The surface this nanobody covers is built from strands and loops, with several nonpolar side chains lying among polar and acidic ones. It belongs to an MD-2-related lipid-recognition domain-containing protein from aphids (Aphidinae), and the sequence shown may be just one domain of that protein.

Target sequence: MKLSVIFVLILVSRIKPERTNNKPRLKLPIGEYRIDIKKIYSCNTTRQNDIHANYYLNKTSDNSKEIKGNLSLLMPFDDNLSMDINFSVRGADGDWKNNTYIFHAEQAFTKTKNLMSKIDTSGLGFNLKHPVPVGFYVATGFNVSNLDNLNYIPKEFAYGLYKIRYILTDKKHQHFGCFVTIIQLKRPSEII

Starting nanobody: QVKLQESGGGLVQPGGSLRLSCASSVPISKLSVVGWYRQAPGKQRELVAGIFRDGNTLYADSVKGRFTISRDDAKNTVFLQMNSLTTEDTAVYYCNARLVYRGKLYTYWGQGTQVTVSS

This is the structural model for those sequences.
């Protein structure tokens, strides 16, 4: 399962990029967009918890990518989990603007199921039935073009390159899983 | 209901090896996953390695390539082979088992075994 893309777009619809009082205003154009995933990887921390998203991108052609790897669960993925999400955006100067957006979302499973309600998830190796049980789930190939069918995402957003850190937590803010994606939001007419 | 007993800890020099054992009072083939966690003084308990019922394994990044988890179903025992030990591996090591029974998750801990790496 690729949790990173699912949660980015739900939470972004709640906050406009130019409304952060404690951050520089973003000067990025806003419009209809496509999602281009550049990287996916596990966090480089010494704290490994019960949820391990060991995913990577596999290019199948010049314009086609899929997600492979595994999701290793030593605890169920369910609605007792929450998600803390931290956005960094690439500035015009080429530096990352860290902590540009910070979100918290409760009921991590339900949010995931709603986001992916129009997507075939069979390539991730598990069914989105509550809960996803303890187990080892092989992602045999999830075509990233399915992300065009995400539900409950904004139609327009600021174009740019984003680094997004996802941390799965409980109500005591204990960490259970951590992973990162790098995504490009581009105009639909741009050549991939 | 499930009792876990660790053994094999001790004092070892840096670069040395240890093998930890976790004996289970029930068949380990019935457990969903068996793993090793460790806790160093002043730190939170962290996952080290796990082995699933189907034989798939999982390792913390800090131990990949140095530690190997394995199981022997006939002995009802899970092992952790620890090679190339450093002082950062000093901790109490706990065996942990997860069982799904009638749709509920049960978690069991051993009492722990001390591993000390010092010169």

Every structure and outcome here is a model's prediction, untested by experiment. Residues are numbered sequentially along each chain, not by an antibody scheme. Each trial changes the baseline, the best design so far, and is carried forward only if it beats it.

What happens when the binder takes S32G, V33A, L58Q and R98K together? In CDR1, S32 touches the target's V134 and V33 touches its L74 and V134. L58 in CDR2 meets target H52, S72 and L74, while R98 in CDR3 forms a salt bridge with target D50 and a hydrogen bond to the L74 backbone. The variant is far inferior by the score, and the model cannot place it reliably. Lost nonpolar surface or the shorter reach of lysine could be responsible, but the four changes cannot be separated.

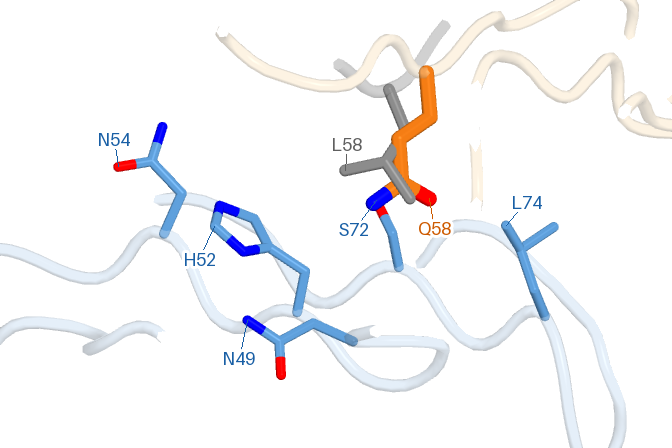
Binder change L58Q near target H52, S72 and L74, with the old side chain in gray, the new one in orange and target residues in blue. The close-ups each come from a single predicted structure, whose polar contacts are dashed; only those that persist from model to model count as bonds in the text.

How does F52L fare on its own? The binder's F52, in CDR2, lies across the target's S72, L73, L74, G135 and F136. The modelled interface deteriorates sharply, leaving no dependable pose. Leucine is also hydrophobic, but it probably lacks the broad, flat face needed to cover both stretches of target chain.

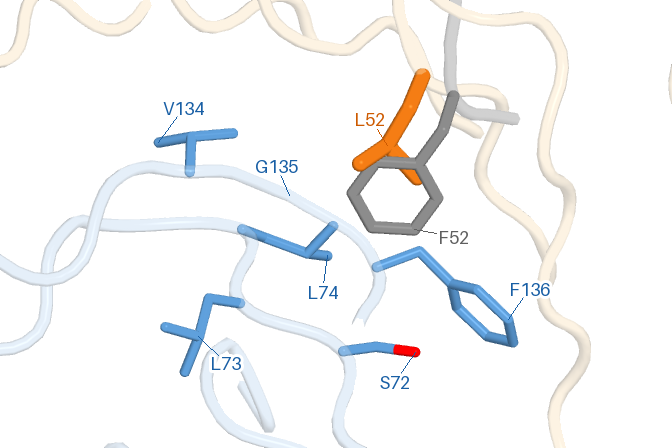
Binder change F52L beside target S72 to L74 and V134 to F136.

What does V33I do, adding a methyl group to the valine that touches target L74 and V134? The score is essentially unchanged, so the baseline stays. Isoleucine keeps L74, and the binder's F52 picks up V134. Meanwhile, the binder's framework Y37 loses its hydrogen bond to target D50, and its L58 leaves target S72 and L74. The extra bulk seems to redistribute contacts without a net gain.

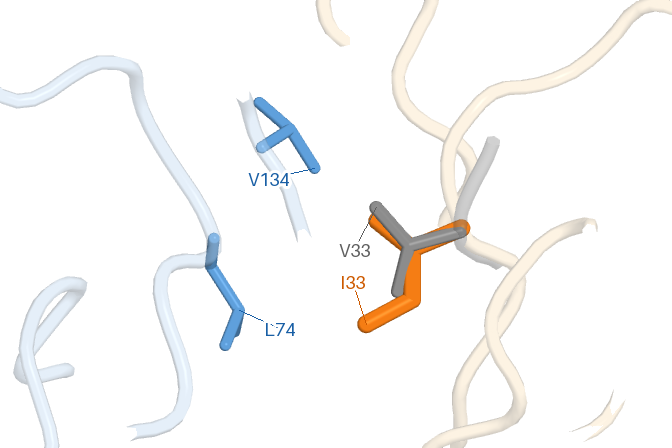
Binder change V33I beside target L74 and V134.

What follows from R98L, at the arginine that bonds to target D50 and the L74 backbone? The change is computed to be strongly unfavorable, and the binder finds no settled position. Leucine has neither a charge nor a side-chain hydrogen bond donor, so both polar links are presumably lost.

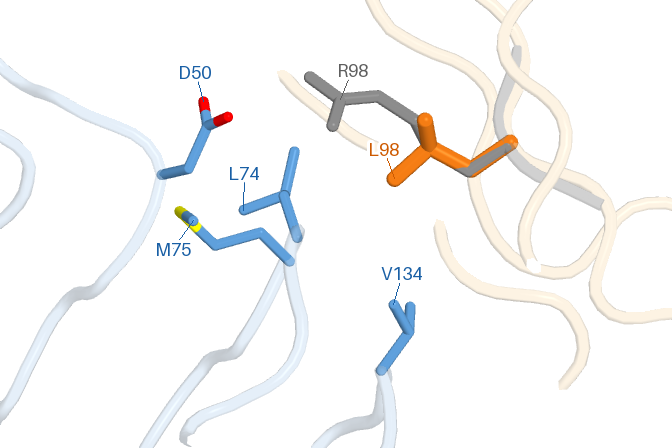
Binder change R98L near target D50, L74 and M75, with the variant laid onto the baseline pose.

And what of R98A, which puts a much smaller residue at this link to target D50 and L74? It too is far inferior by the score, with no trustworthy placement. Alanine is unlikely to crowd anything, so the missing arginine interactions are a better explanation than a clash.

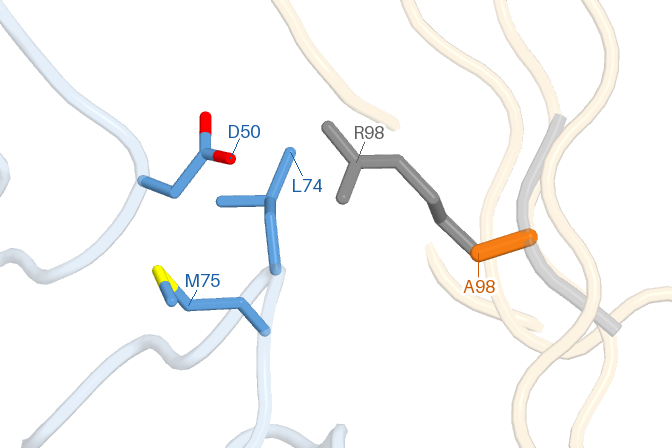
Binder change R98A near target D50, L74 and M75, overlaid on the baseline pose.

How does the target receive S32P, V33L, F52I and L58F? The original binder residues cover its nonpolar patch, with S32 on V134, V33 on L74 and V134, F52 across S72 to L74 plus G135 and F136, and L58 on H52, S72 and L74. The modelled interface deteriorates greatly, and the pose becomes uncertain. Losing the ring at binder position 52 is a plausible cause, given F52L, though proline may also distort CDR1.

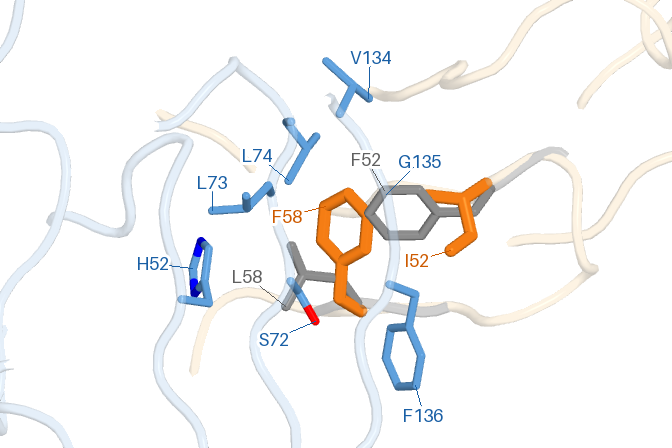
Binder changes F52I and L58F near target H52, S72, L74 and F136, overlaid on the baseline pose.

Where does R98Y lead, exchanging the partner of target D50 and the L74 backbone for an aromatic residue? The result is computed to be highly unfavorable, without a reliable complex. Tyrosine can donate a hydrogen bond, but its rigid, neutral side chain probably cannot serve both partners as arginine does.

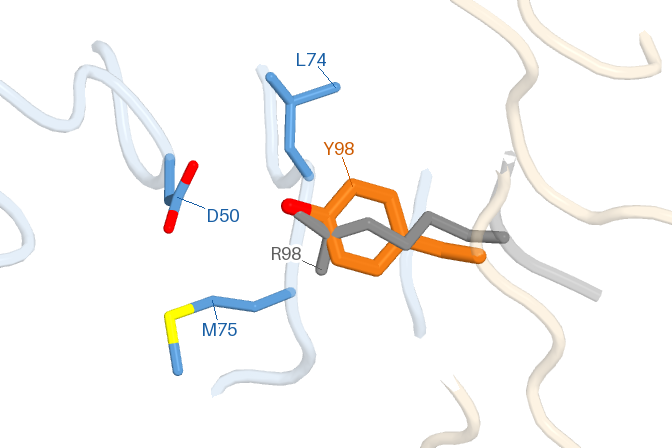
Binder change R98Y near target D50, L74 and M75.

What comes of combining V33F, N56D, L58I and V100T? The binder's V33 touches target L74 and V134, its N56 in CDR2 rests on F136, and its L58 meets H52, S72 and L74. V100 in CDR3 has no consistent partner. This set is far inferior by the score, and the model settles on no convincing arrangement. A negative charge against the target's F136 ring could be costly, but nothing isolates that change.

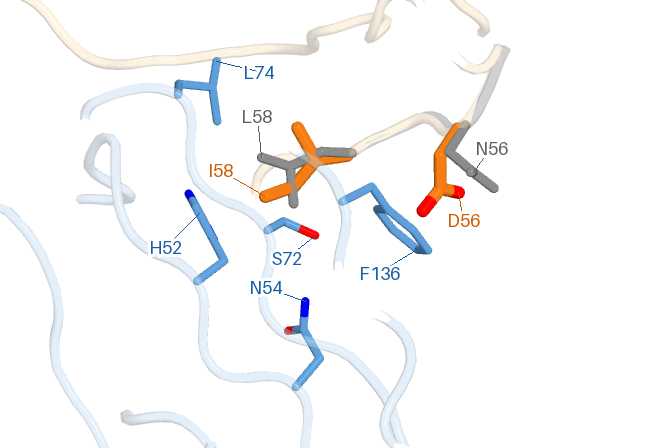
Binder changes L58I and N56D near target H52, S72, L74 and F136, overlaid on the baseline pose.

How does F52R behave in place of the ring spanning target S72 to L74, G135 and F136? The modelled interface deteriorates severely, with no well-defined pose. Arginine is large and has a flat tip, but it would likely bury a charge on a mostly nonpolar surface.

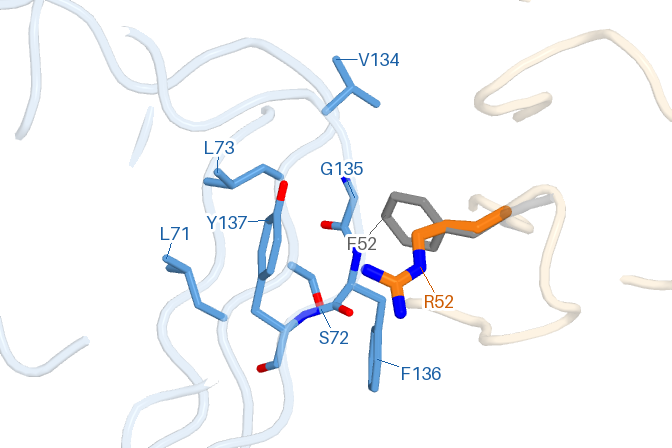
Binder change F52R near target S72, L73, G135 and F136, overlaid on the baseline pose.

What is the effect of L105F, in CDR3, where the leucine touches only target P76? The change is computed to be favorable, and this design becomes the baseline. Phenylalanine keeps P76 and also reaches target M75 and V134. Its larger ring probably covers nonpolar surface that leucine leaves exposed.

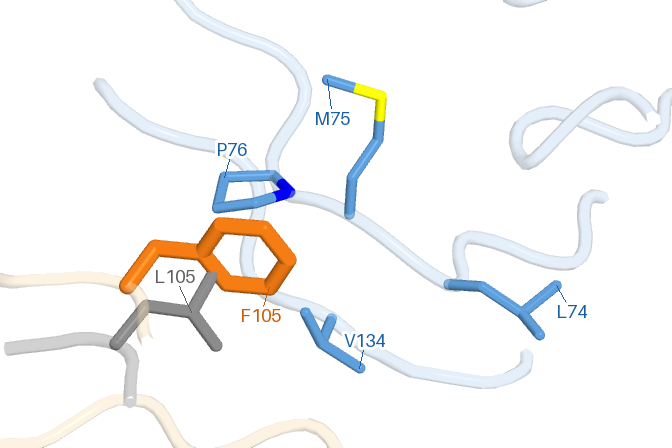
Binder change L105F beside target L74, M75, P76 and V134.

What happens with S32K, N56H, L58P and F105L together? The binder's S32 touches target V134, N56 touches F136, L58 meets H52, S72 and L74, and F105 covers M75, P76 and V134. The variant is much inferior by the score, and the binder shifts on the target. K32 and H56 keep their partners, but P58 retains only S72, and L105 loses M75. The binder's V33, L47 and F52 also lose target V134, H52 and L73, respectively. Proline may disturb the strand at position 58, although any of the changes could contribute.

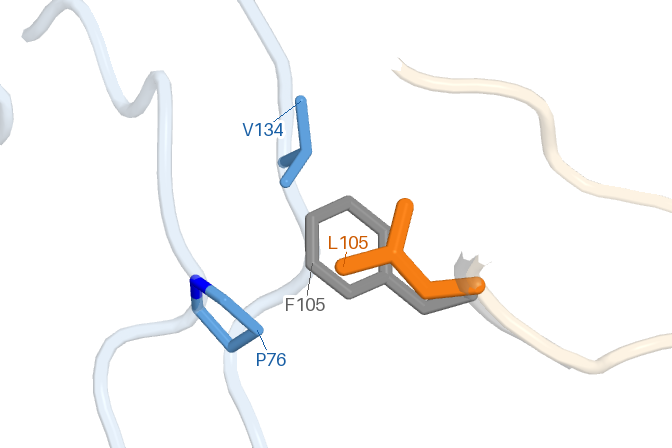
Binder change F105L near target P76 and V134, with the old binder laid onto the new pose.

What does F52W make of the site where phenylalanine lies on target S72 to L74, G135 and F136? The modelled interface neither improves nor deteriorates appreciably, and the baseline keeps phenylalanine. Tryptophan holds the same partners and adds hydrogen bonding to the backbone of L73 and G135. The binder's R98 gains packing against target L74, while its L58 loses it. A broad aromatic face seems to be what matters, and the added hydrogen bonding brings no evident benefit.

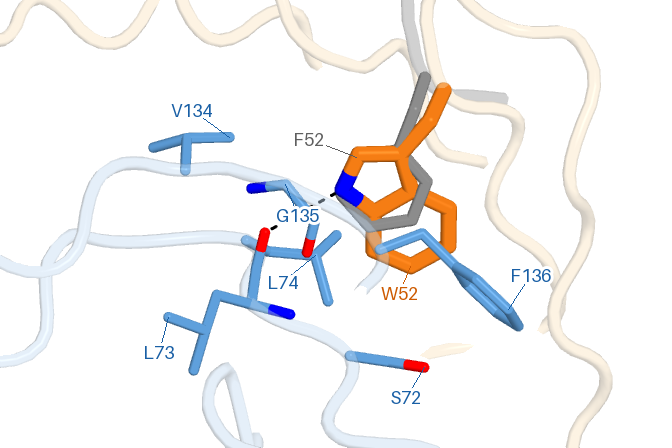
Binder change F52W beside target S72 to L74 and V134 to F136.

How do V33F, L58I, Y101D and K104R perform as a group? The binder's V33 touches target L74 and V134, and its L58 meets H52, S72 and L74. Y101 and K104 in CDR3 make no lasting contact. The variant is superior by the score, and all four changes enter the baseline. F33 rests on L74, I58 now meets F136, and F105 gains L74, while D101 and R104 still have no regular partner. In the binder's framework, Y37 loses its bond to target D50, and L47 leaves target H52 and L74.

Closer aromatic packing around target L74 may explain the gain, but no single change can be credited. V33F and L58I also appeared in the unfavorable set with N56D and V100T, so their effect evidently depends on the surrounding sequence.

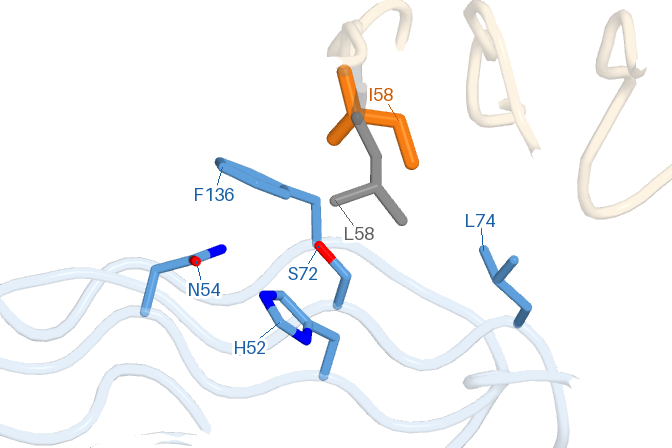
Binder change L58I near target H52, S72, L74 and F136.

What about I58H, at the isoleucine now lying against target F136? The modelled interface deteriorates, and isoleucine stays. Histidine leaves F136 to touch target H52 and S72, forming a hydrogen bond with S72, and the binder's F52 regains S72. These added contacts apparently do not repay the loss of nonpolar packing on F136.

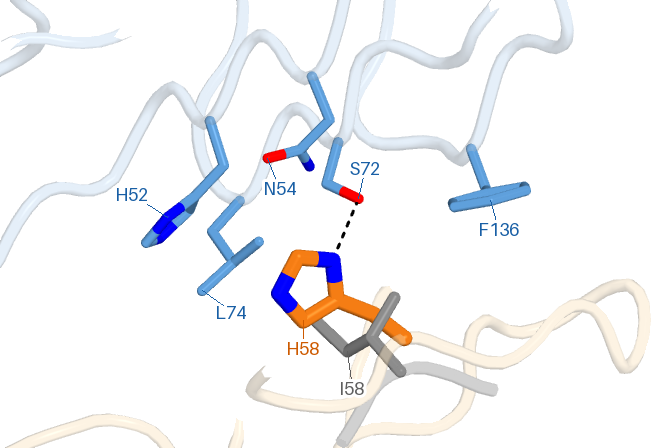
Binder change I58H near target H52, S72, L74 and F136.

How does this baseline respond to R98G, where arginine still bonds to target D50 and the L74 backbone? The change is computed to be very unfavorable, and the binder's placement is no longer reliable. Glycine removes both side-chain interactions and may loosen CDR3. The revised packing nearby does not appear to compensate.

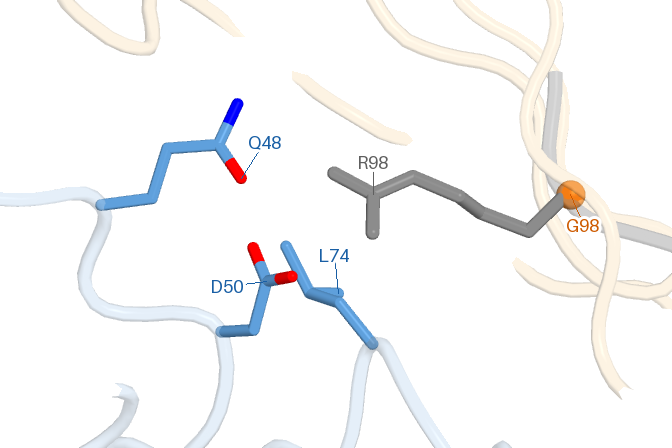
Binder change R98G near target Q48, D50 and L74, overlaid on the baseline pose.

What results from F52E, with the ring now covering target L74, V134, G135 and F136? The variant is far inferior by the score and yields no credible pose. Glutamate, like arginine, probably gives up aromatic packing while placing a charge in nonpolar surroundings.

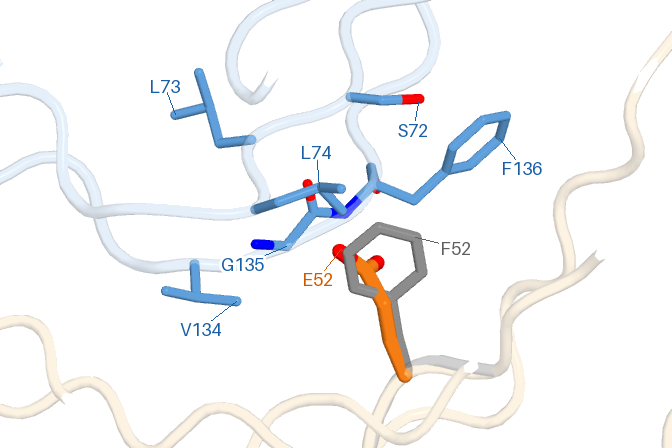
Binder change F52E near target L74, V134, G135 and F136, overlaid on the baseline pose.

And what does F105L do alone, now that the ring touches target L74, M75, P76 and V134? The score is about level, so the baseline keeps F105. Leucine retains only M75 and P76. The contacts do not explain why phenylalanine helps earlier yet seems dispensable here, though F33 may now supply enough packing nearby.

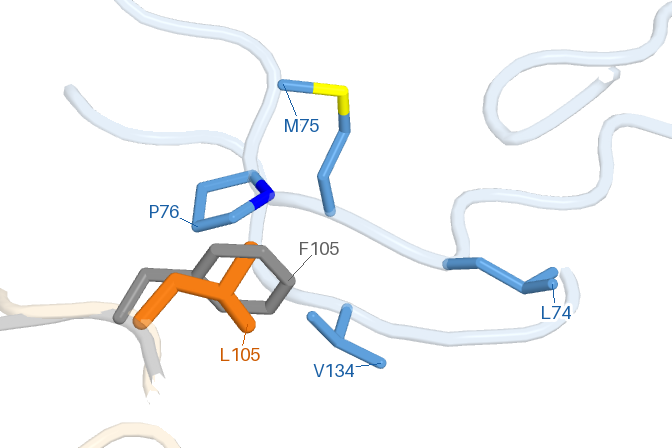
Binder change F105L beside target L74, M75, P76 and V134.

The best design overall carries V33F, L58I, Y101D, K104R and L105F. It is far superior to the start by the score, and its interface is predicted with confidence.

Final nanobody: QVKLQESGGGLVQPGGSLRLSCASSVPISKLSFVGWYRQAPGKQRELVAGIFRDGNTIYADSVKGRFTISRDDAKNTVFLQMNSLTTEDTAVYYCNARLVDRGRFYTYWGQGTQVTVSS

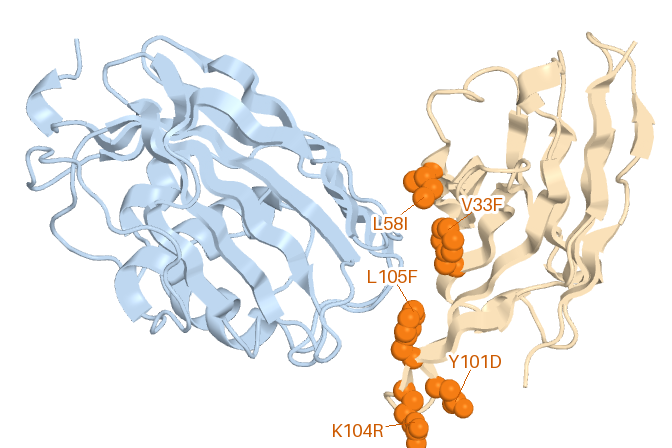
The whole final complex, with the target in pale blue, the binder in pale orange and the side chains that differ from the start as orange spheres.

For this target, the predictions favor two anchors on the binder. One is an aromatic residue at position 52, phenylalanine or tryptophan, lying over the target's L74, G135 and F136. The other is arginine at 98, linking target D50 and the L74 backbone. Around them, the favored design has nonpolar side chains: F33 on target L74, I58 on F136, and F105 on L74, M75, P76 and V134, where leucine also serves in the final setting. The binder's S32 and N56 touch target V134 and F136, and its framework Q44 hydrogen bonds to the target's T46 backbone, but none of these is tested alone.

The predictions argue against aliphatic or charged residues at binder position 52, uncharged replacements for R98, and histidine in place of I58. They also give no reason to add hydrogen bonds for their own sake, since the variants gaining them at positions 52 and 58 bring no computed advantage.